# Fitting a minibinder to a winged helix-turn-helix regulator

The binder covered a surface where strands, the end of a helix and neighboring loops meet on a winged helix-turn-helix transcriptional regulator from *Amycolatopsis rhizosphaerae*. Nonpolar side chains lie there among charged residues and exposed backbone groups.

Target sequence: MTYLYDQMADHMTERIASGDLAVNTMLPAEGPLARQYGVSLGTARRATNILRERGLVMKLRSKGTYVVARPEADTGGDDATGEPEPGHLALVQDDGS

Starting binder, 83 residues: QNESEDAAERFAIREYQEFSRDMRRIAKELGKKDEKAFRDFLEREFEEYAKRNKAEGISEKELREAKEDFIENTIVFIRSLLQ

A model of the two together, with the target as the first chain:
């Protein structure tokens, strides 16, 4: 059974790996991010914590979530589905301040 | 004000990125120490890094918050790595 926060975390991990979410940039705020994925704020927060557990982001209490590293390159057998839709996040207006 | 917050966060980010590249060495230190000793080790690492990199103009509060962010994020990652 795969929870929504696991699915979101995996999807975001792929976006970080592809460079769609660039290292040394901030993620969108949790509200806008939750909206982009159609999930609750709590789900988005838990998904970004999974990214933190993976060593991909830092949570900075006064700034938000910052991308610090790419996942290790791995030639797993399923990489043919690696990036169906680059730049998806660019469609959402950044008003979350 | 925002400039000093940005500088403090830059130290936390840079230390974390440098630290995570040495994860095997850091995990070995955890294996030698209990969790409290490991937290003290991380605190010392951050303080030395901030001192070496001239954390001037950053308030003690901002630097303490950056240190706490560094420690929390590092512990979360290290624990996941050791599972």
């Amino acid at each position: 059974m795969t929870y929504l926060y696991d699915q979101m975390a995996d999807h975001m991990t792929e976006r970080i790996a592809s460079g769609d979410l660039a290292v040394n940039t901030m993620l969108p705020a949790e509200g806008p991010l939750a909206r982009q994925y159609g999930v609750s704020l709590g789900t988005a927060r838990r998904a970004t914590n999974i990214l933190r557990e993976r060593g991909l982001v830092m949570k900075l209490r006064s700034k938000g979530t910052y991308v610090v590293a790419r996942p290790e390159a791995d030639t797993g057998g399923d990489d043919a589905t690696g990036e169906p839709e680059p730049g998806h996040l660019a469609l959402v207006q950044d008003d979350g301040s | 004000q925002n400039e000093s917050e940005d500088a403090a966060e830059r130290f936390a980010i840079r230390e974390y990125q440098e630290f995570s590249r040495d994860m095997r060495r850091i995990a070995k230190e955890l294996g030698k120490k209990d969790e409290k000793a490991f937290r003290d080790f991380l605190e010392r690492e951050f303080e030395e890094y901030a001192k070496r990199n001239k954390a001037e103009g950053i308030s003690e509060k901002e630097l303490r918050e950056a240190k706490e962010d560094f420690i929390e994020n590092t512990i979360v990652f290290i624990r996941s790595l050791l599972q």

The binder's helix 1 lay across target M58, L60, K63, Y66 and V68, while helix 3 ran from target R61 to the R52–G55 stretch. All structures and outcomes here were computed by a model, and none was measured. Each step was made on the running best and compared with it; replacements always refer to the binder.

## Step 1: I13E

I13E was predicted to bind much worse. In helix 1, I13 had rested against target M58, L60 and Y66, and with glutamate no reliable pose emerged. Burying a charge on this largely nonpolar patch was probably costly.

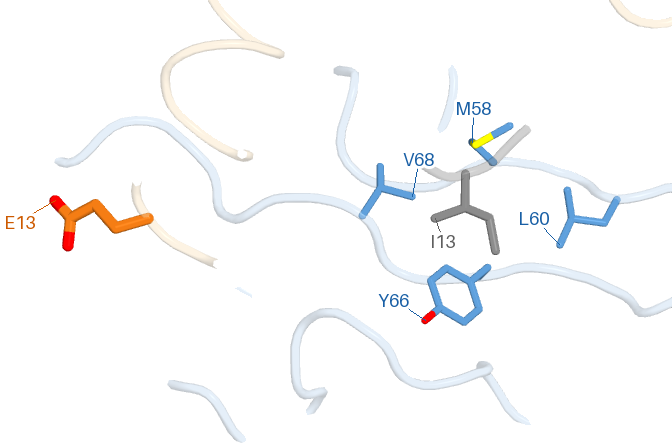
I13E overlaid on the earlier pose near target M58, L60, Y66 and V68, with the old side chain gray, the new one orange and target residues blue. These views use one predicted model apiece and draw its polar contacts as dashes; only those that persist from model to model count as bonds in the text.

## Step 2: I13F

I13F was also expected to reduce affinity sharply. Phenylalanine preserved the nonpolar character, yet the model could not place the binder with confidence. The space beside target M58, L60 and Y66 may be too tight for a ring.

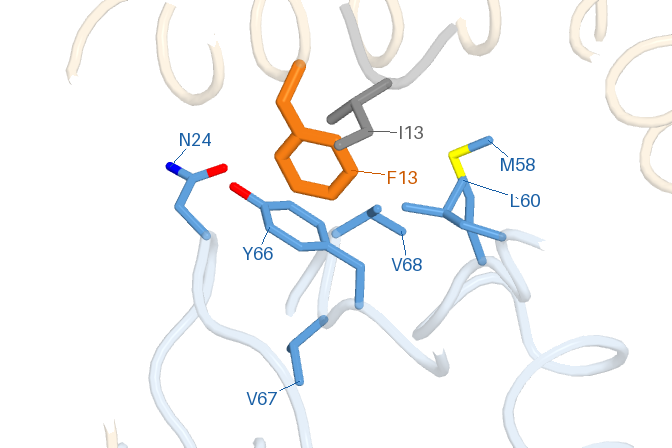
I13F overlaid on the earlier pose near target M58, L60 and Y66.

## Step 3: Q17I

Q17I was computed to be unfavorable. One turn farther along helix 1, Q17 had hydrogen-bonded to target N24 and the backbone of V68. Isoleucine still touched V68 but could form neither bond, a likely reason for the decline.

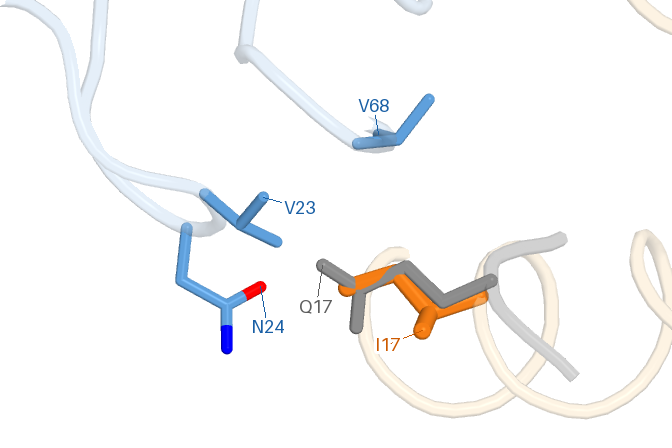
Q17I near target V23, N24 and V68, with the old binder overlaid on the new pose.

## Step 4: V76E

With V76E, predicted binding was worse. In helix 3, valine had packed against target R52 and E53, whereas glutamate met only R52, without a salt bridge. Binder I13 and D69 also lost contacts, suggesting a wider disturbance.

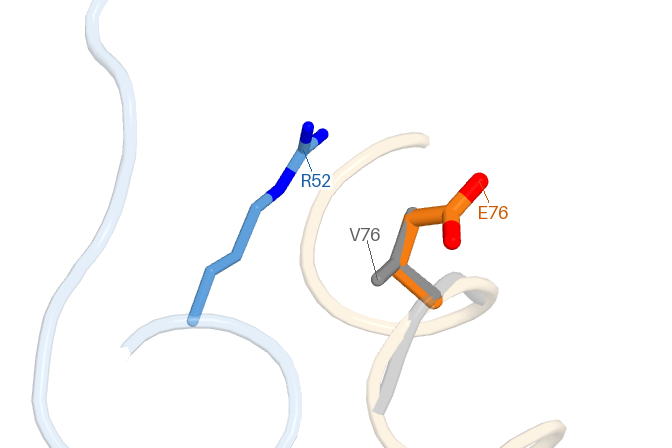
V76E beside target R52, with the old binder overlaid on the new pose.

## Step 5: V76Q

V76Q was likewise expected to reduce affinity. Neutral glutamine also kept target R52 and lost E53, so charge alone could not account for both results. Compact, nonpolar valine apparently fitted better than either longer polar side chain.

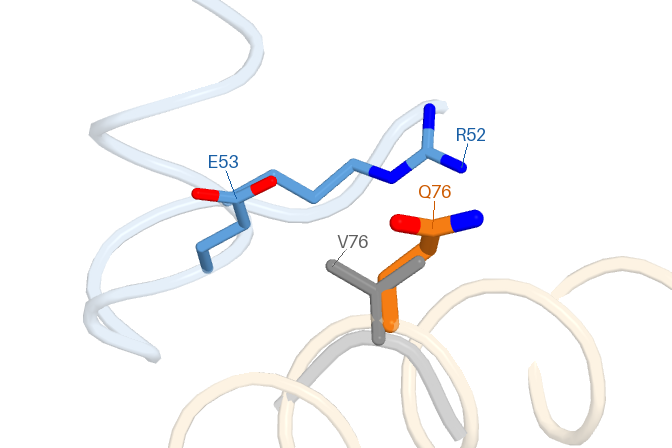
V76Q beside target R52 and E53.

## Step 6: E9I

E9I was predicted to bind better and became the running best. In helix 1, glutamate had formed a hydrogen bond with target S62 and a salt bridge with K63. Isoleucine gave these up, kept the packing on L60 and K63, and added Y66. Covering nonpolar surface, including the lysine's carbon chain, plausibly outweighed the lost polar interactions.

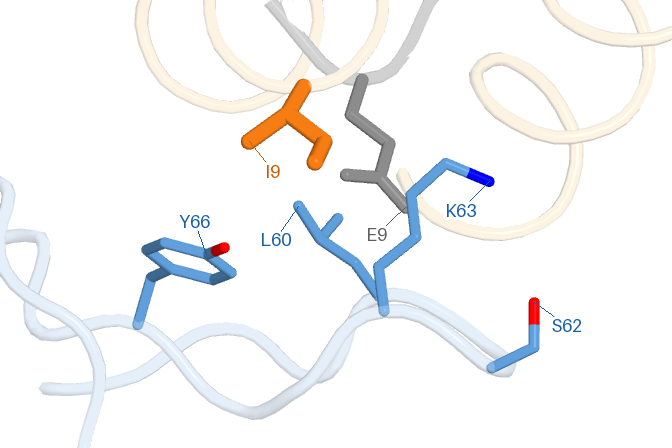
E9I among target L60, S62, K63 and Y66.

## Step 7: E72F/F77Y

E72F/F77Y was computed to be unfavorable. In helix 3, F72 packed on target R52, which glutamate had only grazed, and Y77 retained phenylalanine's contacts with R54 and G55. Binder N73, however, lost a hydrogen bond to R52. Neither replacement could be blamed individually.

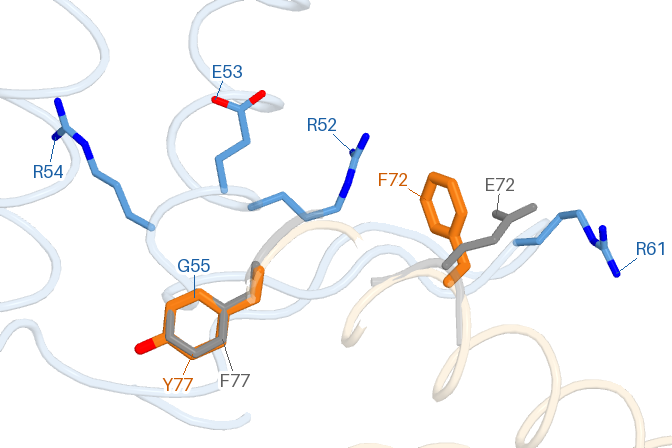
E72F/F77Y near target R52, R54, G55 and R61.

## Step 8: D69R/F77M

A large loss of affinity was predicted for D69R/F77M, which yielded no dependable pose. In helix 3, D69 had formed a salt bridge with target R61, so arginine may have brought like charges together. The ring against target R54 and G55 was removed too, leaving the cause unresolved.

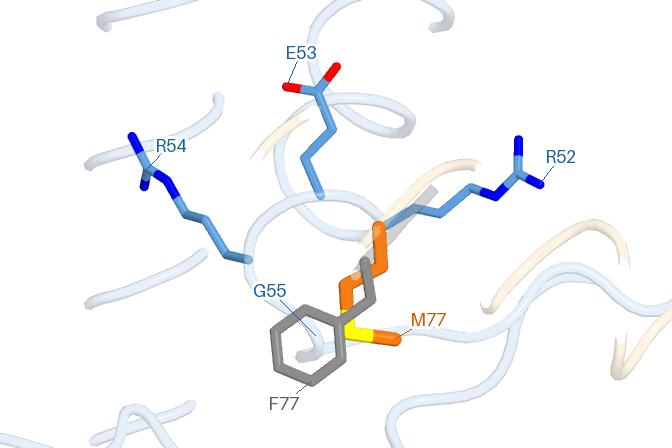
F77M overlaid on the earlier pose near target R52 through G55.

## Step 9: I13Y/F77K

I13Y/F77K was predicted to bind far worse, and its placement was uncertain. Tyrosine added bulk where I13 had met target Y66 and V68, while lysine put a positive charge near target R54. Either could have disrupted the fit.

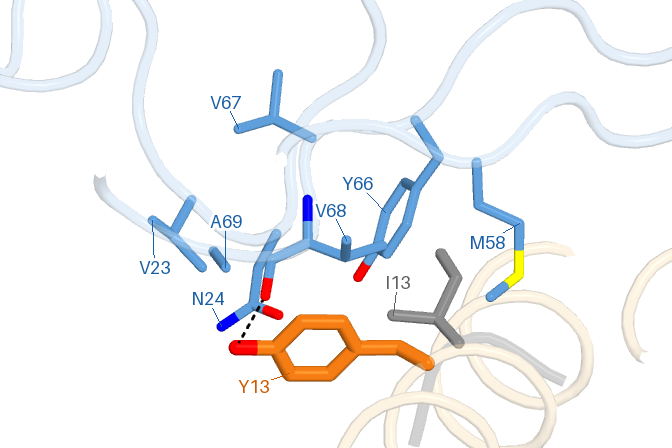
I13Y near target M58, Y66 and V68.

## Step 10: F77L

F77L was expected to leave affinity about unchanged, and the running best kept F77. Leucine only brushed target E53, R54 and G55, so the ring's closer packing seemed dispensable.

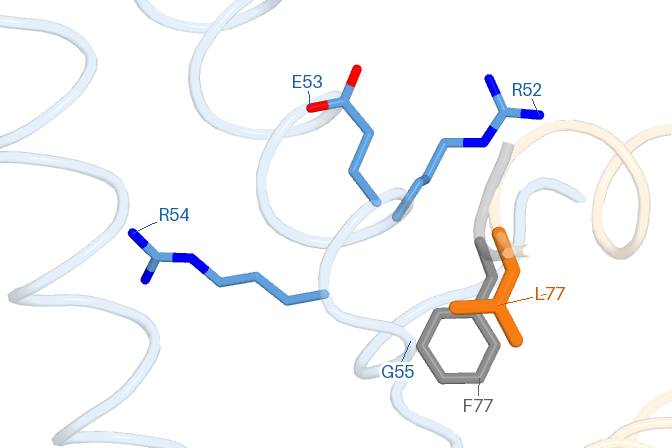
F77L beside target R52 through G55.

## Step 11: F70L/N73H

F70L/N73H was computed to be strongly unfavorable. Helix 3 position 70 scarcely reached target M58 before or after. H73 packed on target R52 and M58 but lacked asparagine's hydrogen bonds to R52 and the K59 backbone, and binder S80 lost its bond to the target E53 backbone. These losses suggested a cause, although N73H was not tested alone.

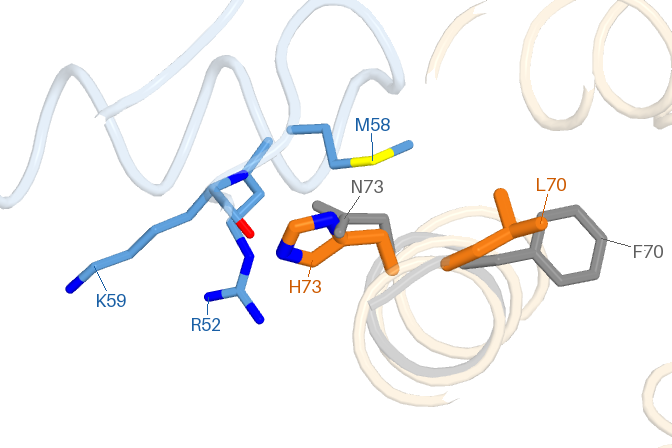
F70L/N73H near target R52, M58 and K59, with the old binder overlaid on the new pose.

## Step 12: D69W

D69W was expected to enhance affinity and was carried forward with E9I. Aspartate had touched target L60 and held R61 through a salt bridge and a backbone hydrogen bond. Tryptophan packed on L60 and K63 instead, and binder I13 regained contact with target M58. The broad ring apparently more than repaid the polar losses, which included binder E68's salt bridge to R61.

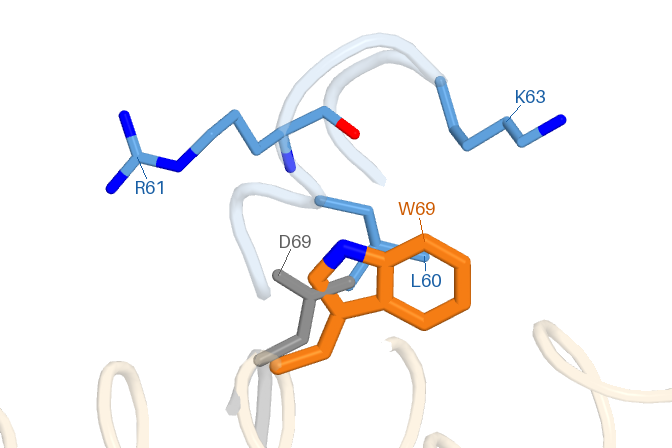
D69W near target L60, R61 and K63, with the old binder overlaid on the new pose.

## Step 13: D6E/K67R

D6E/K67R was predicted to bind better, and both replacements joined the running best. Neither position, in helices 1 and 3 respectively, touched the target consistently before or after, and each kept its charge. The contacts did not explain the gain.

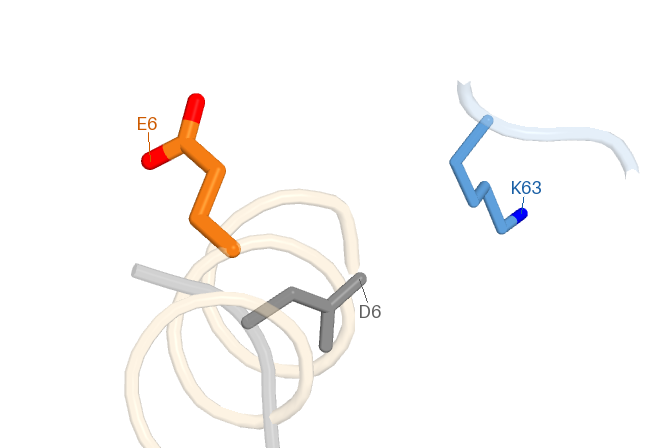
D6E near target K63.

## Step 14: Q17R

Q17R was computed to be unfavorable. Arginine kept the hydrogen bond to the target V68 backbone and added packing on V23, but lost the bond to N24. Binder I13 also slipped off target M58. As with Q17I, losing the N24 bond may have mattered.

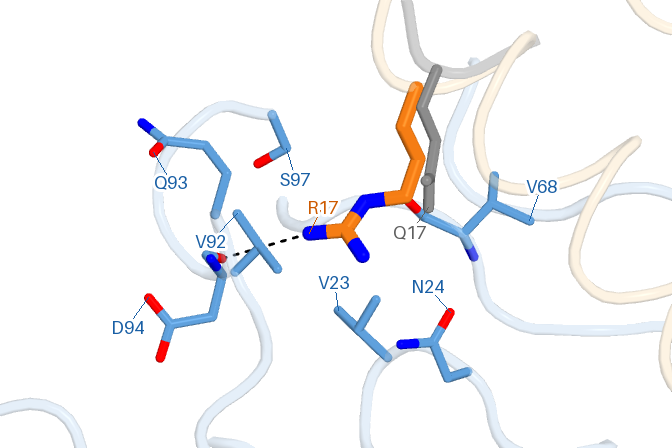
Q17R near target V23, N24 and V68.

## Step 15: W69I

W69I was predicted to bind worse. Tryptophan had lain against target L60 and K63, whereas isoleucine made only glancing contact with M58 and L60, and binder I9 lost target Y66. New polar contacts from binder E5 and E6 did not compensate. The smaller side chain probably covered too little surface.

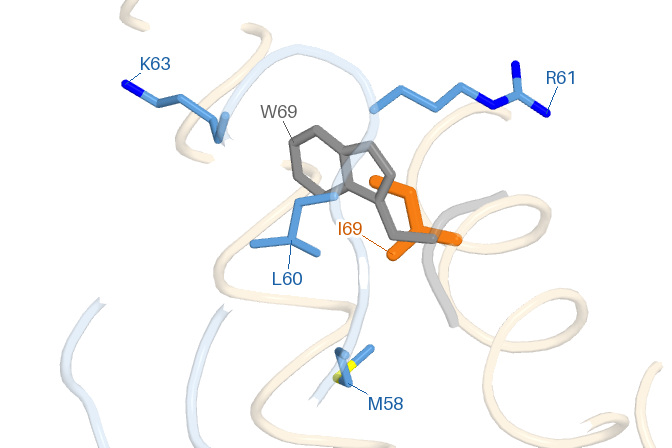
W69I near target M58, L60, R61 and K63.

## Step 16: I9L

I9L was expected to reduce affinity greatly. Isoleucine had nestled against target L60, K63 and Y66, but its isomer gave no trustworthy pose. Different branching may have spoiled the fit, though the size of the loss was unexplained, since the starting glutamate had supported a pose.

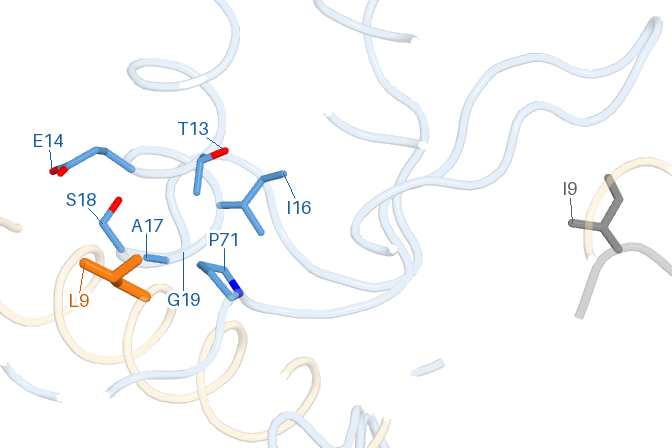
I9L overlaid on the earlier pose, with target residues including T13, E14, I16 and A17.

## Step 17: I13Y/R14K

I13Y/R14K was computed to be highly unfavorable, with no convincing placement. I13 had packed on target M58, Y66 and V68, while its neighbor R14 had no stable target contact. Given the I13F result, tyrosine's bulk was the likelier cause, though it was not isolated.

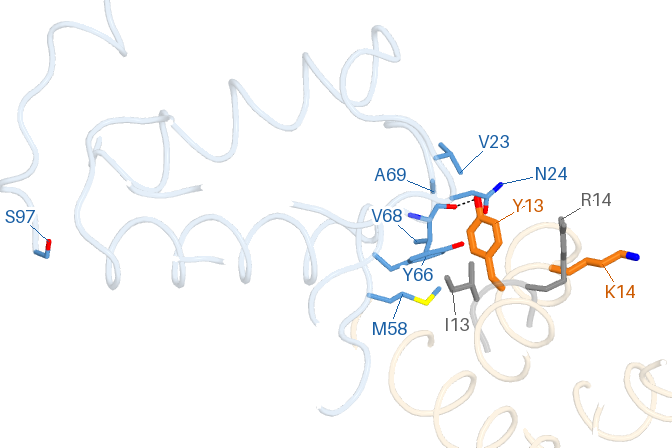
I13Y/R14K near target M58, Y66 and V68.

## Step 18: Q17R/E72D

Q17R/E72D was predicted to bind worse. R17 again held the target V68 backbone but not N24, and position 72 remained at the fringe of target R52. Binder W69 gained a hydrogen bond to the target R61 backbone, yet the outcome resembled that of Q17R alone.

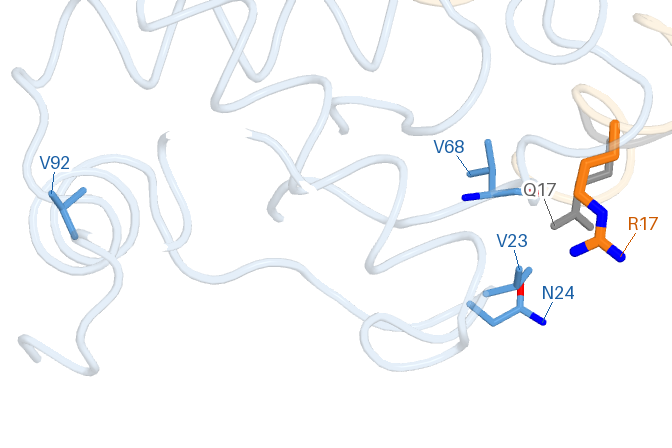
Q17R near target V23, N24 and V68.

## The final design

The best design overall carried D6E/E9I/K67R/D69W. It was predicted to bind far better than the start, with a confidently modelled interface.

Final sequence: QNESEEAAIRFAIREYQEFSRDMRRIAKELGKKDEKAFRDFLEREFEEYAKRNKAEGISEKELREAREWFIENTIVFIRSLLQ

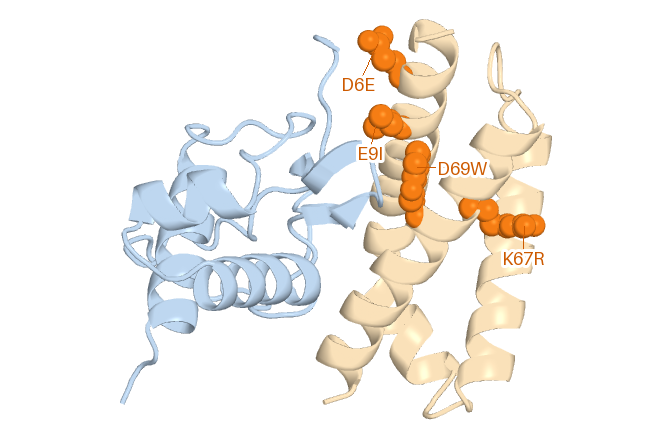
The final complex, with the target pale blue, the binder pale orange and side chains that differ from the start as orange spheres.

## What the target wants from a binder

The predictions favored nonpolar coverage of the target's strands with closely matched shapes: binder I9 on L60, K63 and Y66, I13 on M58, Y66 and V68, and a broad W69 on L60 and K63. At positions 9 and 69, such packing was preferred to the original salt bridges.

Around this patch, they favored binder Q17 bonding to target N24 and the V68 backbone, and compact V76 against target R52 and E53. Binder N73 and S80 bonded to the target backbone at K59 and E53, and Y16 packed on target M58 and V68, though none was varied alone. Position 77 accepted phenylalanine or leucine.

The predictions argued against glutamate or aromatic rings at binder position 13, leucine at 9, isoleucine or arginine at 17, shrinking W69 to isoleucine, and long polar side chains at 76.